Reading a Nanobody Interface on Bacterial tRNA-Specific Adenosine Deaminase

How does a binder hold a surface where charged glutamates, oily side chains and backbone groups lie side by side? Covering nonpolar atoms is usually favorable, but every polar group pulled out of water needs a new partner. That is the problem posed by this site on bacterial tRNA-specific adenosine deaminase, and our binder is a nanobody of 126 residues.

Target sequence: MIFSEEKINNYMDLALDEAKKAGERKEVPIGCIIVDNQTGEVISVGSNEREETQNAIKHAEIIAIEAACAKVGSWRLEHTSLFVTLEPCPMCAGAIINSRIEEVIFGASDPKAGSVGSINNLLAETRYNHQPEVLSGIKEQEAGDLLRNFFREIRRKK

Starting nanobody: QVQLVESGGGPVEAGGSLRLSCAASGRTSDIASMAWFRQAPGKEREFLSVLILRLGGTSIADSVKGRFTMSRDPAKITVYLQMNGLKPEDTAVYYCAARHDGNLRNLRSEAKYDDWGQGTQVTVSS

Predicted complex (target, then binder):
Amino acid sequence: MIFSEEKINNYMDLALDEAKKAGERKEVPIGCIIVDNQTGEVISVGSNEREETQNAIKHAEIIAIEAACAKVGSWRLEHTSLFVTLEPCPMCAGAIINSRIEEVIFGASDPKAGSVGSINNLLAETRYNHQPEVLSGIKEQEAGDLLRNFFREIRRKK
Amino acid sequence: QVQLVESGGGPVEAGGSLRLSCAASGRTSDIASMAWFRQAPGKEREFLSVLILRLGGTSIADSVKGRFTMSRDPAKITVYLQMNGLKPEDTAVYYCAARHDGNLRNLRSEAKYDDWGQGTQVTVSS
Repeated sequence: MIFSEEKINNYMDLALDEAKKAGERKEVPIGCIIVDNQTGEVISVGSNEREETQNAIKHAEIIAIEAACAKVGSWRLEHTSLFVTLEPCPMCAGAIINSRIEEVIFGASDPKAGSVGSINNLLAETRYNHQPEVLSGIKEQEAGDLLRNFFREIRRKK
Repeated sequence: QVQLVESGGGPVEAGGSLRLSCAASGRTSDIASMAWFRQAPGKEREFLSVLILRLGGTSIADSVKGRFTMSRDPAKITVYLQMNGLKPEDTAVYYCAARHDGNLRNLRSEAKYDDWGQGTQVTVSS
């Protein structure tokens, strides 16, 4: 991993802040940030926007990747790290591969849709032309609690 | 100095499961991360997984992702390797290792680990 333990914790806290913002908007509370590996600067953020936009692909990772590409002026994110509160789904894992993101750090596992160790592992497939380094379980309890609390609240209001 | 003792190895049929344990003792406050490696006969030692004690985060080798899971006992310095869907090619001596350096670079390199267990044999029959 490129960043220190302290920085990894701090960046995941920033992704959790984005997740909390999504929850306040009644979106599933998933947040993502992308960090420049050379400067340590956060170059983009994203949070779930599926309900607001009525668009199935508006996941936190997709929003963050699009914004990072726009900021750097390239589709290549080769010297970046992606921090996300929930294990990437197949779509987002594919986007990570396509953008050449160097490292992926995630919080909670997703047994229903996760493609970085749960259902499968697209980021470990050597037949693709890119495999990021992966660290899982960072702030896992906090990330999981946000999701559990969000769905409990939705069920209770029905 | 840190002492590492692996346990839980043995014979198992293909498709079966095993759970390996590694108990650390001695200067355990010096440990920054713990890892599992394996060595099959005639092969070099292979990285399997690492757990970063302070973060709780894990990284796992692509060859065993989805089948092997690393975890820890929250109350003590003991790490586990849960191995599911075992295959004959998983036959090896499995080693626990401890790294004192808090630097997170090169976590997969065996040269970065300071203390090693004696190993536990896993034999998967077809």

All structures and outcomes here come from computation, not experiment. Numbering runs sequentially along each chain and follows no antibody scheme. Each candidate is made from and compared with the baseline, the best design so far.

We begin with Gly102 in the binder's CDR3 loop, which grazes the target's helical Glu5. How does the Gly102Phe substitution alter the interaction?

Result: The predicted interaction is enhanced, and Phe102 joins the baseline. The phenylalanine also only grazes Glu5, so the contacts do not explain the gain.

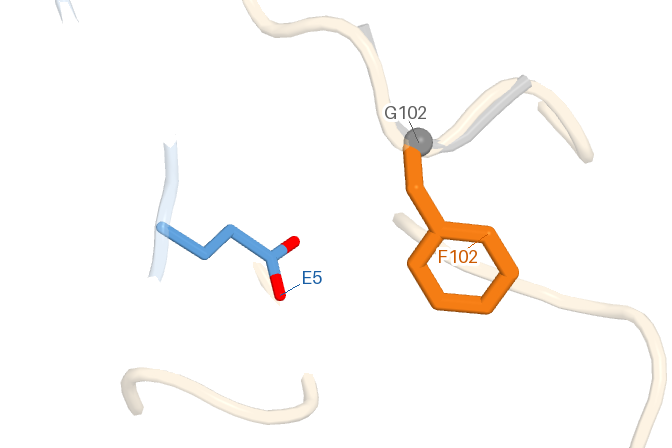
Gly102Phe beside target Glu5, with the old side chain gray, the new one orange and the target's residues blue. In every panel, a dashed line is a polar contact in that particular model; the text follows the consensus of the predictions, so the two can differ.

Arg105, also in CDR3, brushes target Met1 and Ile2. We need a binder at least as good as the baseline, so does Arg105Ser clear that bar?

Result: No, it is predicted to fall far short, and we keep arginine. No reliable bound structure emerges, a loss that such faint contacts cannot account for.

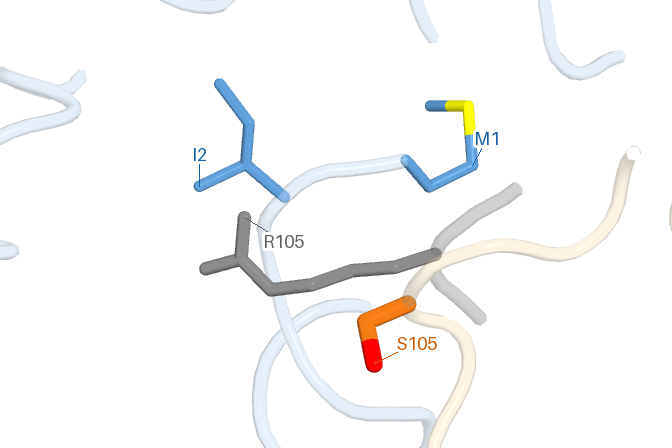
Arg105Ser with target Met1 and Ile2.

In CDR2, Arg54 packs against target Glu5 and forms a salt bridge with it. Should we worry that Arg54Ala might harm binding?

Result: Yes, binding is predicted to worsen greatly, and the baseline stands. The candidate cannot be placed confidently on the target. Alanine has neither charge nor reach, which probably leaves the glutamate short of a partner.

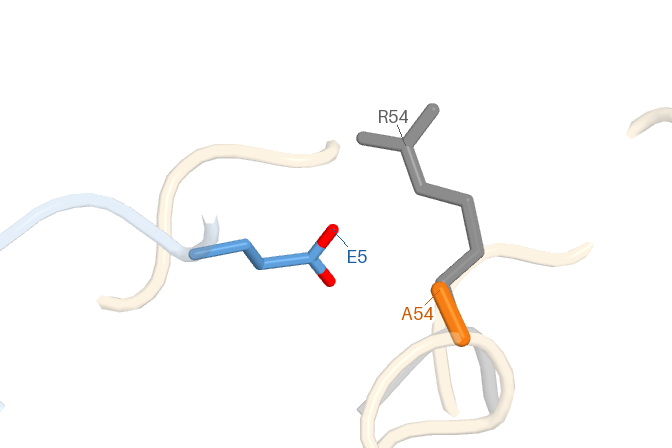
Arg54Ala with target Glu5.

Ser59 of CDR2 hydrogen-bonds to the backbone of Val134, in a target strand. Does Ser59Tyr raise, lower or preserve binding?

Result: It lowers predicted binding sharply and is dropped. With no trustworthy pose to inspect, we can only infer that a bulky, rigid ring fits poorly against this part of the strand.

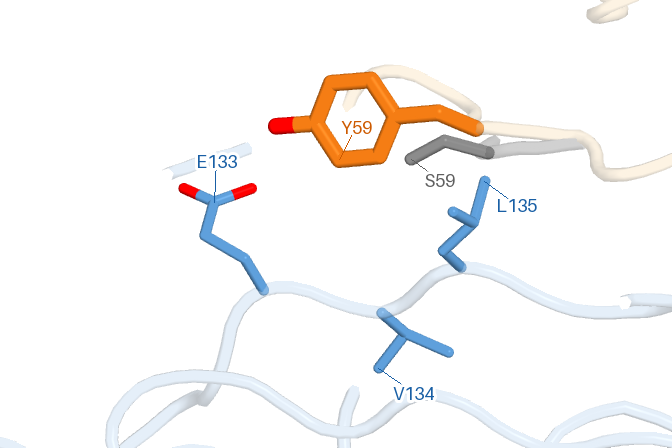
Ser59Tyr with target Glu133, Val134 and Leu135.

Next door in CDR2, Thr58 makes two hydrogen bonds with target Ser136, one of them backbone to backbone. What happens if we introduce Thr58Trp?

Result: Predicted binding increases, and Trp58 is carried forward. The backbone bond survives, while packing against Ser136 replaces the other bond. The pose shifts: binder Phe102 now rests on target Ser4, Glu5 and Ile8, binder Ile52 eases off Glu5 and Leu135, and framework Lys65 leaves target Asn121. The benefit may come from both the broad indole ring and the new seating.

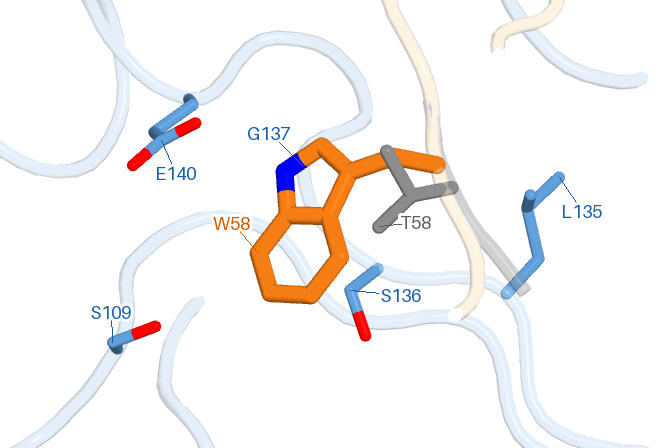
Thr58Trp with target Leu135, Ser136, Gly137 and nearby residues.

Ile52 of CDR2 now only skims target Glu5 and Leu135, and Ala111 of CDR3 has no lasting target contact. How does Ile52Leu/Ala111Glu alter the interaction?

Result: The modelled interaction is essentially unaltered, so the baseline stays. Leu52 packs against Leu135, while Glu111 finds no partner. Exchanging similar hydrocarbons and adding a charge outside the interface plausibly changes little.

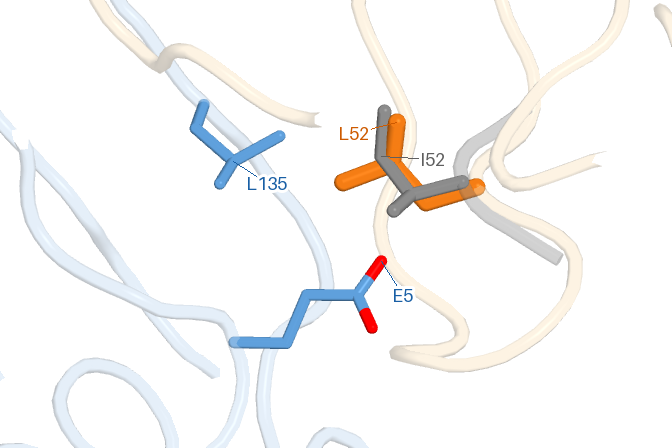
Ile52Leu with target Glu5 and Leu135.

In the current pose, binder Arg105 forms salt bridges with target Glu102 and Glu103 and lies against the latter, while Ile52 remains loosely engaged. Does Ile52Leu/Arg105Ser at least match the baseline?

Result: No, its predicted binding falls short, and neither substitution is kept. Leu52 meets target Leu135, and binder Ser105 and Leu104 make backbone hydrogen bonds with target Met1. The salt bridges vanish, as does some packing on target Ser4, Glu5 and Ile8. Since Leu52 looks harmless in the previous pairing, the lost charge is the likelier cause.

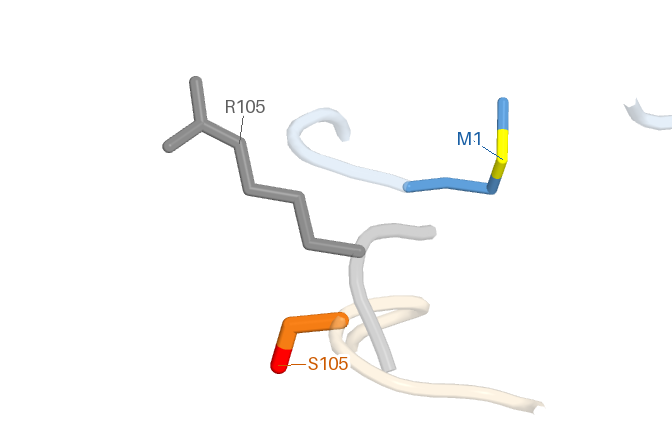
Arg105Ser near target Met1, with the old binder laid onto the new pose.

Within CDR3, His100 makes no steady target contact, whereas Phe102 covers target Ser4, Glu5 and Ile8. Is His100Tyr/Phe102Gly cause for concern?

Result: Yes, binding is expected to be far weaker, and the pair is discarded. Tyr100 gains no partner, Gly102 scarcely reaches Glu5, and binder Leu104 moves from target Glu103 to Met1. Losing the phenyl ring probably matters, given its earlier benefit, although Tyr100 may contribute.

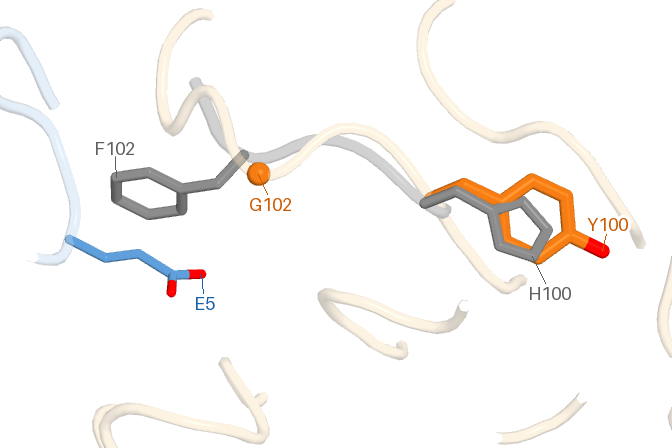
His100Tyr/Phe102Gly with target Glu5, the old binder laid onto the new pose.

Farther along CDR3, Leu107 lightly touches target Leu135, as Arg108 does target Glu133. Does Leu107Met/Arg108Tyr raise, lower or preserve binding?

Result: It lowers computed binding, and the baseline holds. Met107 packs against Leu135, and Tyr108 both packs against and hydrogen-bonds to Glu133, while binder Phe102 loses target Ser4. Perhaps these gains cannot repay the removal of a positive charge near a glutamate, but we cannot separate the two substitutions.

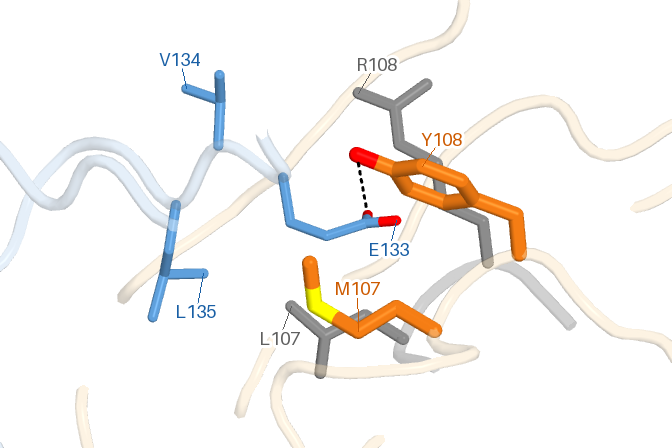
Leu107Met/Arg108Tyr with target Glu133, Val134 and Leu135.

Return to binder Arg105, paired with target Glu102 and Glu103. What happens to binding with Arg105Val?

Result: Predicted binding decreases steeply, so arginine stays. No dependable pose is found, presumably because a short, uncharged side chain cannot satisfy the two carboxylates.

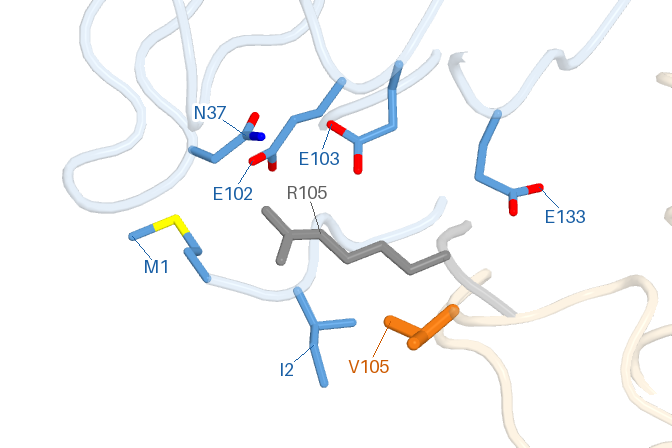
Arg105Val laid onto the earlier design's pose, with target residues including Glu102 and Glu103.

Now take the same salt-bridging arginine and try Arg105Ser alone, this time with Trp58 present. How does the interaction change?

Result: The predicted interaction is greatly diminished, and the candidate is set aside. Ser105 merely brushes target Met1, and binder Phe102 slips off target Ser4 and Ile8. The salt bridges therefore seem to help position the surrounding loop.

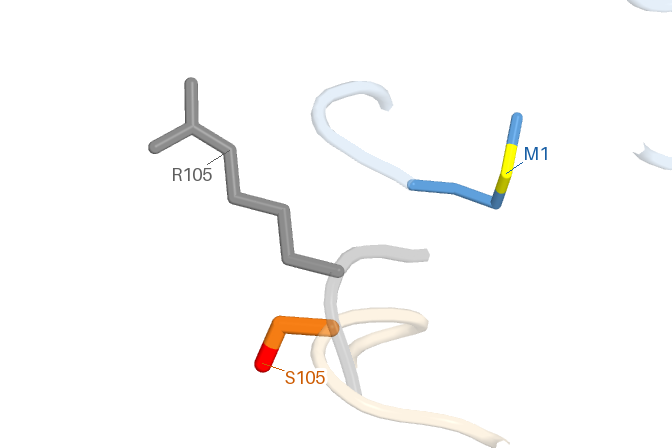
Arg105Ser with target Met1, the old binder laid onto the new pose.

Leu55 of CDR2 nestles against target Glu5, Ile8 and Ile138, and binder Phe102 against Ser4, Glu5 and Ile8. Does Leu55Tyr/Phe102Val clear the bar set by the baseline?

Result: No, it falls far short in the prediction and is not kept. No convincing complex is obtained. Tyrosine may crowd the helix, or valine may cover too little of it, but neither is tested alone.

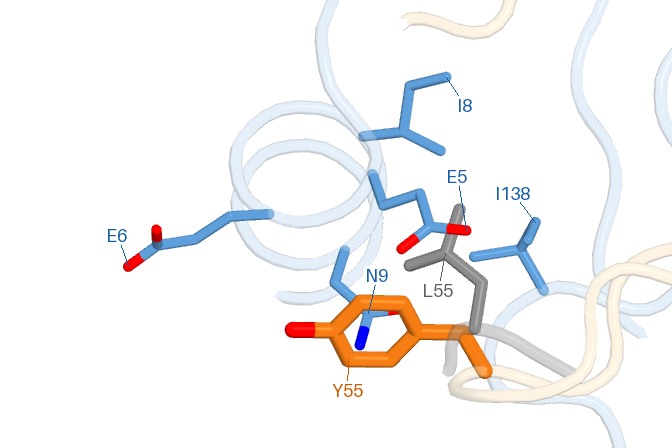
Leu55Tyr with target Glu5, Glu6, Ile8, Asn9 and Ile138.

Ala111 in CDR3 still has no stable partner on the target. Should Ala111Glu by itself worry us?

Result: No, it seems to leave predicted binding alone, and the baseline is unchanged. Glu111 makes no steady contact either, so its charge probably stays solvated, clear of the target's glutamates.

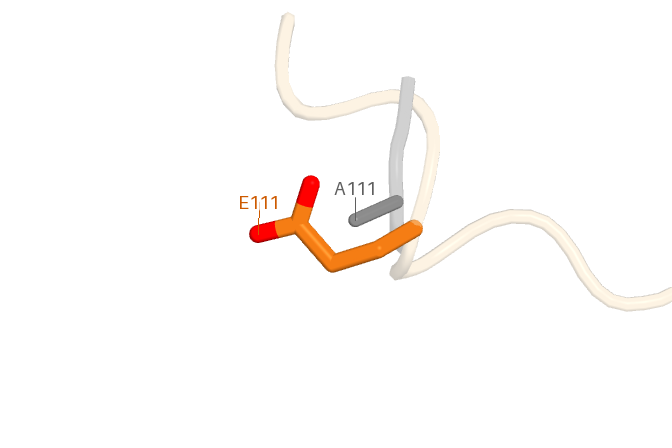
Ala111Glu, with no target residue close enough to draw.

Gly56 of CDR2 just reaches target Gly137, and binder Arg108 just reaches target Glu133. Does Gly56Asn/Arg108Tyr raise, lower or preserve binding?

Result: It lowers modelled binding and is dropped. Asn56 grazes target Ser136 and Gly137, Tyr108 grazes Glu133 and Val134, and framework Asp62 parts from target Ala124. Both candidates carrying Tyr108 fare worse, which suggests a role for arginine's charge, though losing glycine's flexibility could also matter.

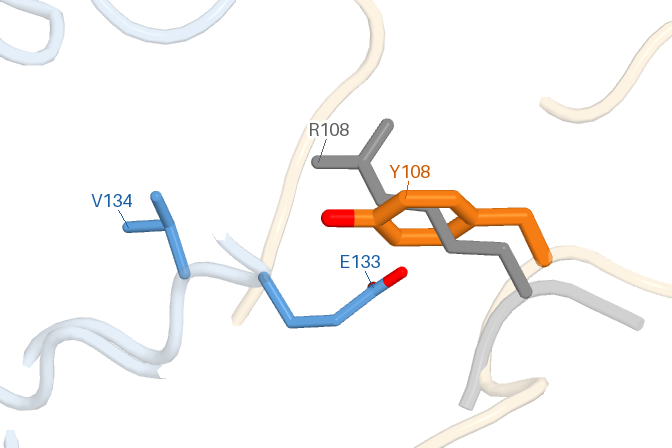
Arg108Tyr with target Glu133 and Val134.

Binder Ser59 retains its hydrogen bond to the backbone of target Val134, and binder Leu107 sits at the edge of target Leu135. What happens when we introduce Ser59Met/Leu107Val?

Result: Predicted binding increases, and both substitutions enter the baseline. Met59 trades the hydrogen bond for packing against Leu135, while Val107 has no steady contact. Binder Ile52 regains target Glu5 and Leu135, and Leu55 moves from target Ile8 to Asn9. Binder Arg54 and Lys65 stop packing against target Glu5 and Gly117, respectively. Flexible methionine may fit where tyrosine apparently cannot, but the credit belongs to the pair.

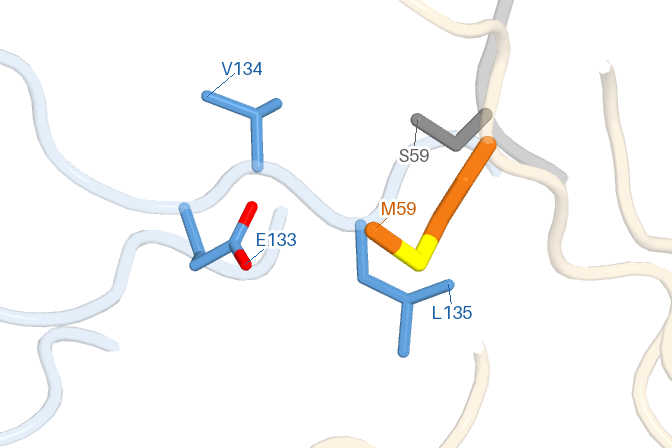
Ser59Met with target Glu133, Val134 and Leu135.

The best design overall is Thr58Trp/Ser59Met/Gly102Phe/Leu107Val. It is predicted to bind far better than the starting nanobody, with a confidently modelled interface.

Final sequence: QVQLVESGGGPVEAGGSLRLSCAASGRTSDIASMAWFRQAPGKEREFLSVLILRLGGWMIADSVKGRFTMSRDPAKITVYLQMNGLKPEDTAVYYCAARHDFNLRNVRSEAKYDDWGQGTQVTVSS

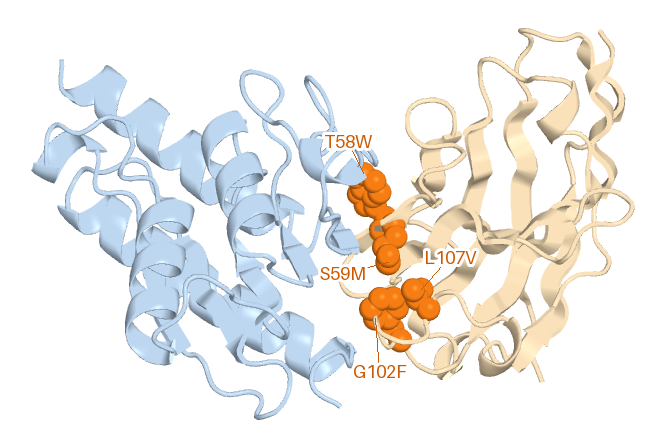
The whole final complex, with the target pale blue, the binder pale orange and the side chains that differ from the start as orange spheres.

So what does this target want? Along its strand at Leu135 and Ser136, the predictions favor nonpolar packing from binder Ile52, Trp58 and Met59 (introduced with Val107), plus a backbone hydrogen bond from position 58. At the helix bearing target Glu5, they favor a design with aliphatic Leu55 and aromatic Phe102. Nearby, binder Asn103, Leu104 and Arg105 gather around target Phe3, and positions 102 and 104 add backbone hydrogen bonds.

The predictions also favor long, positive side chains facing the glutamates. Binder Arg105, finally paired with target Glu102, has the strongest support, while the case for Arg108, paired with target Glu133, is less direct. Binder Arg54 matters in the early pose, although it is not among the final contacts. The changes to avoid are serine or valine at 105, alanine at 54 and tyrosine at 59. Judging only from paired substitutions, the predictions also disfavor a smaller residue at 102 and tyrosine at 55 or 108.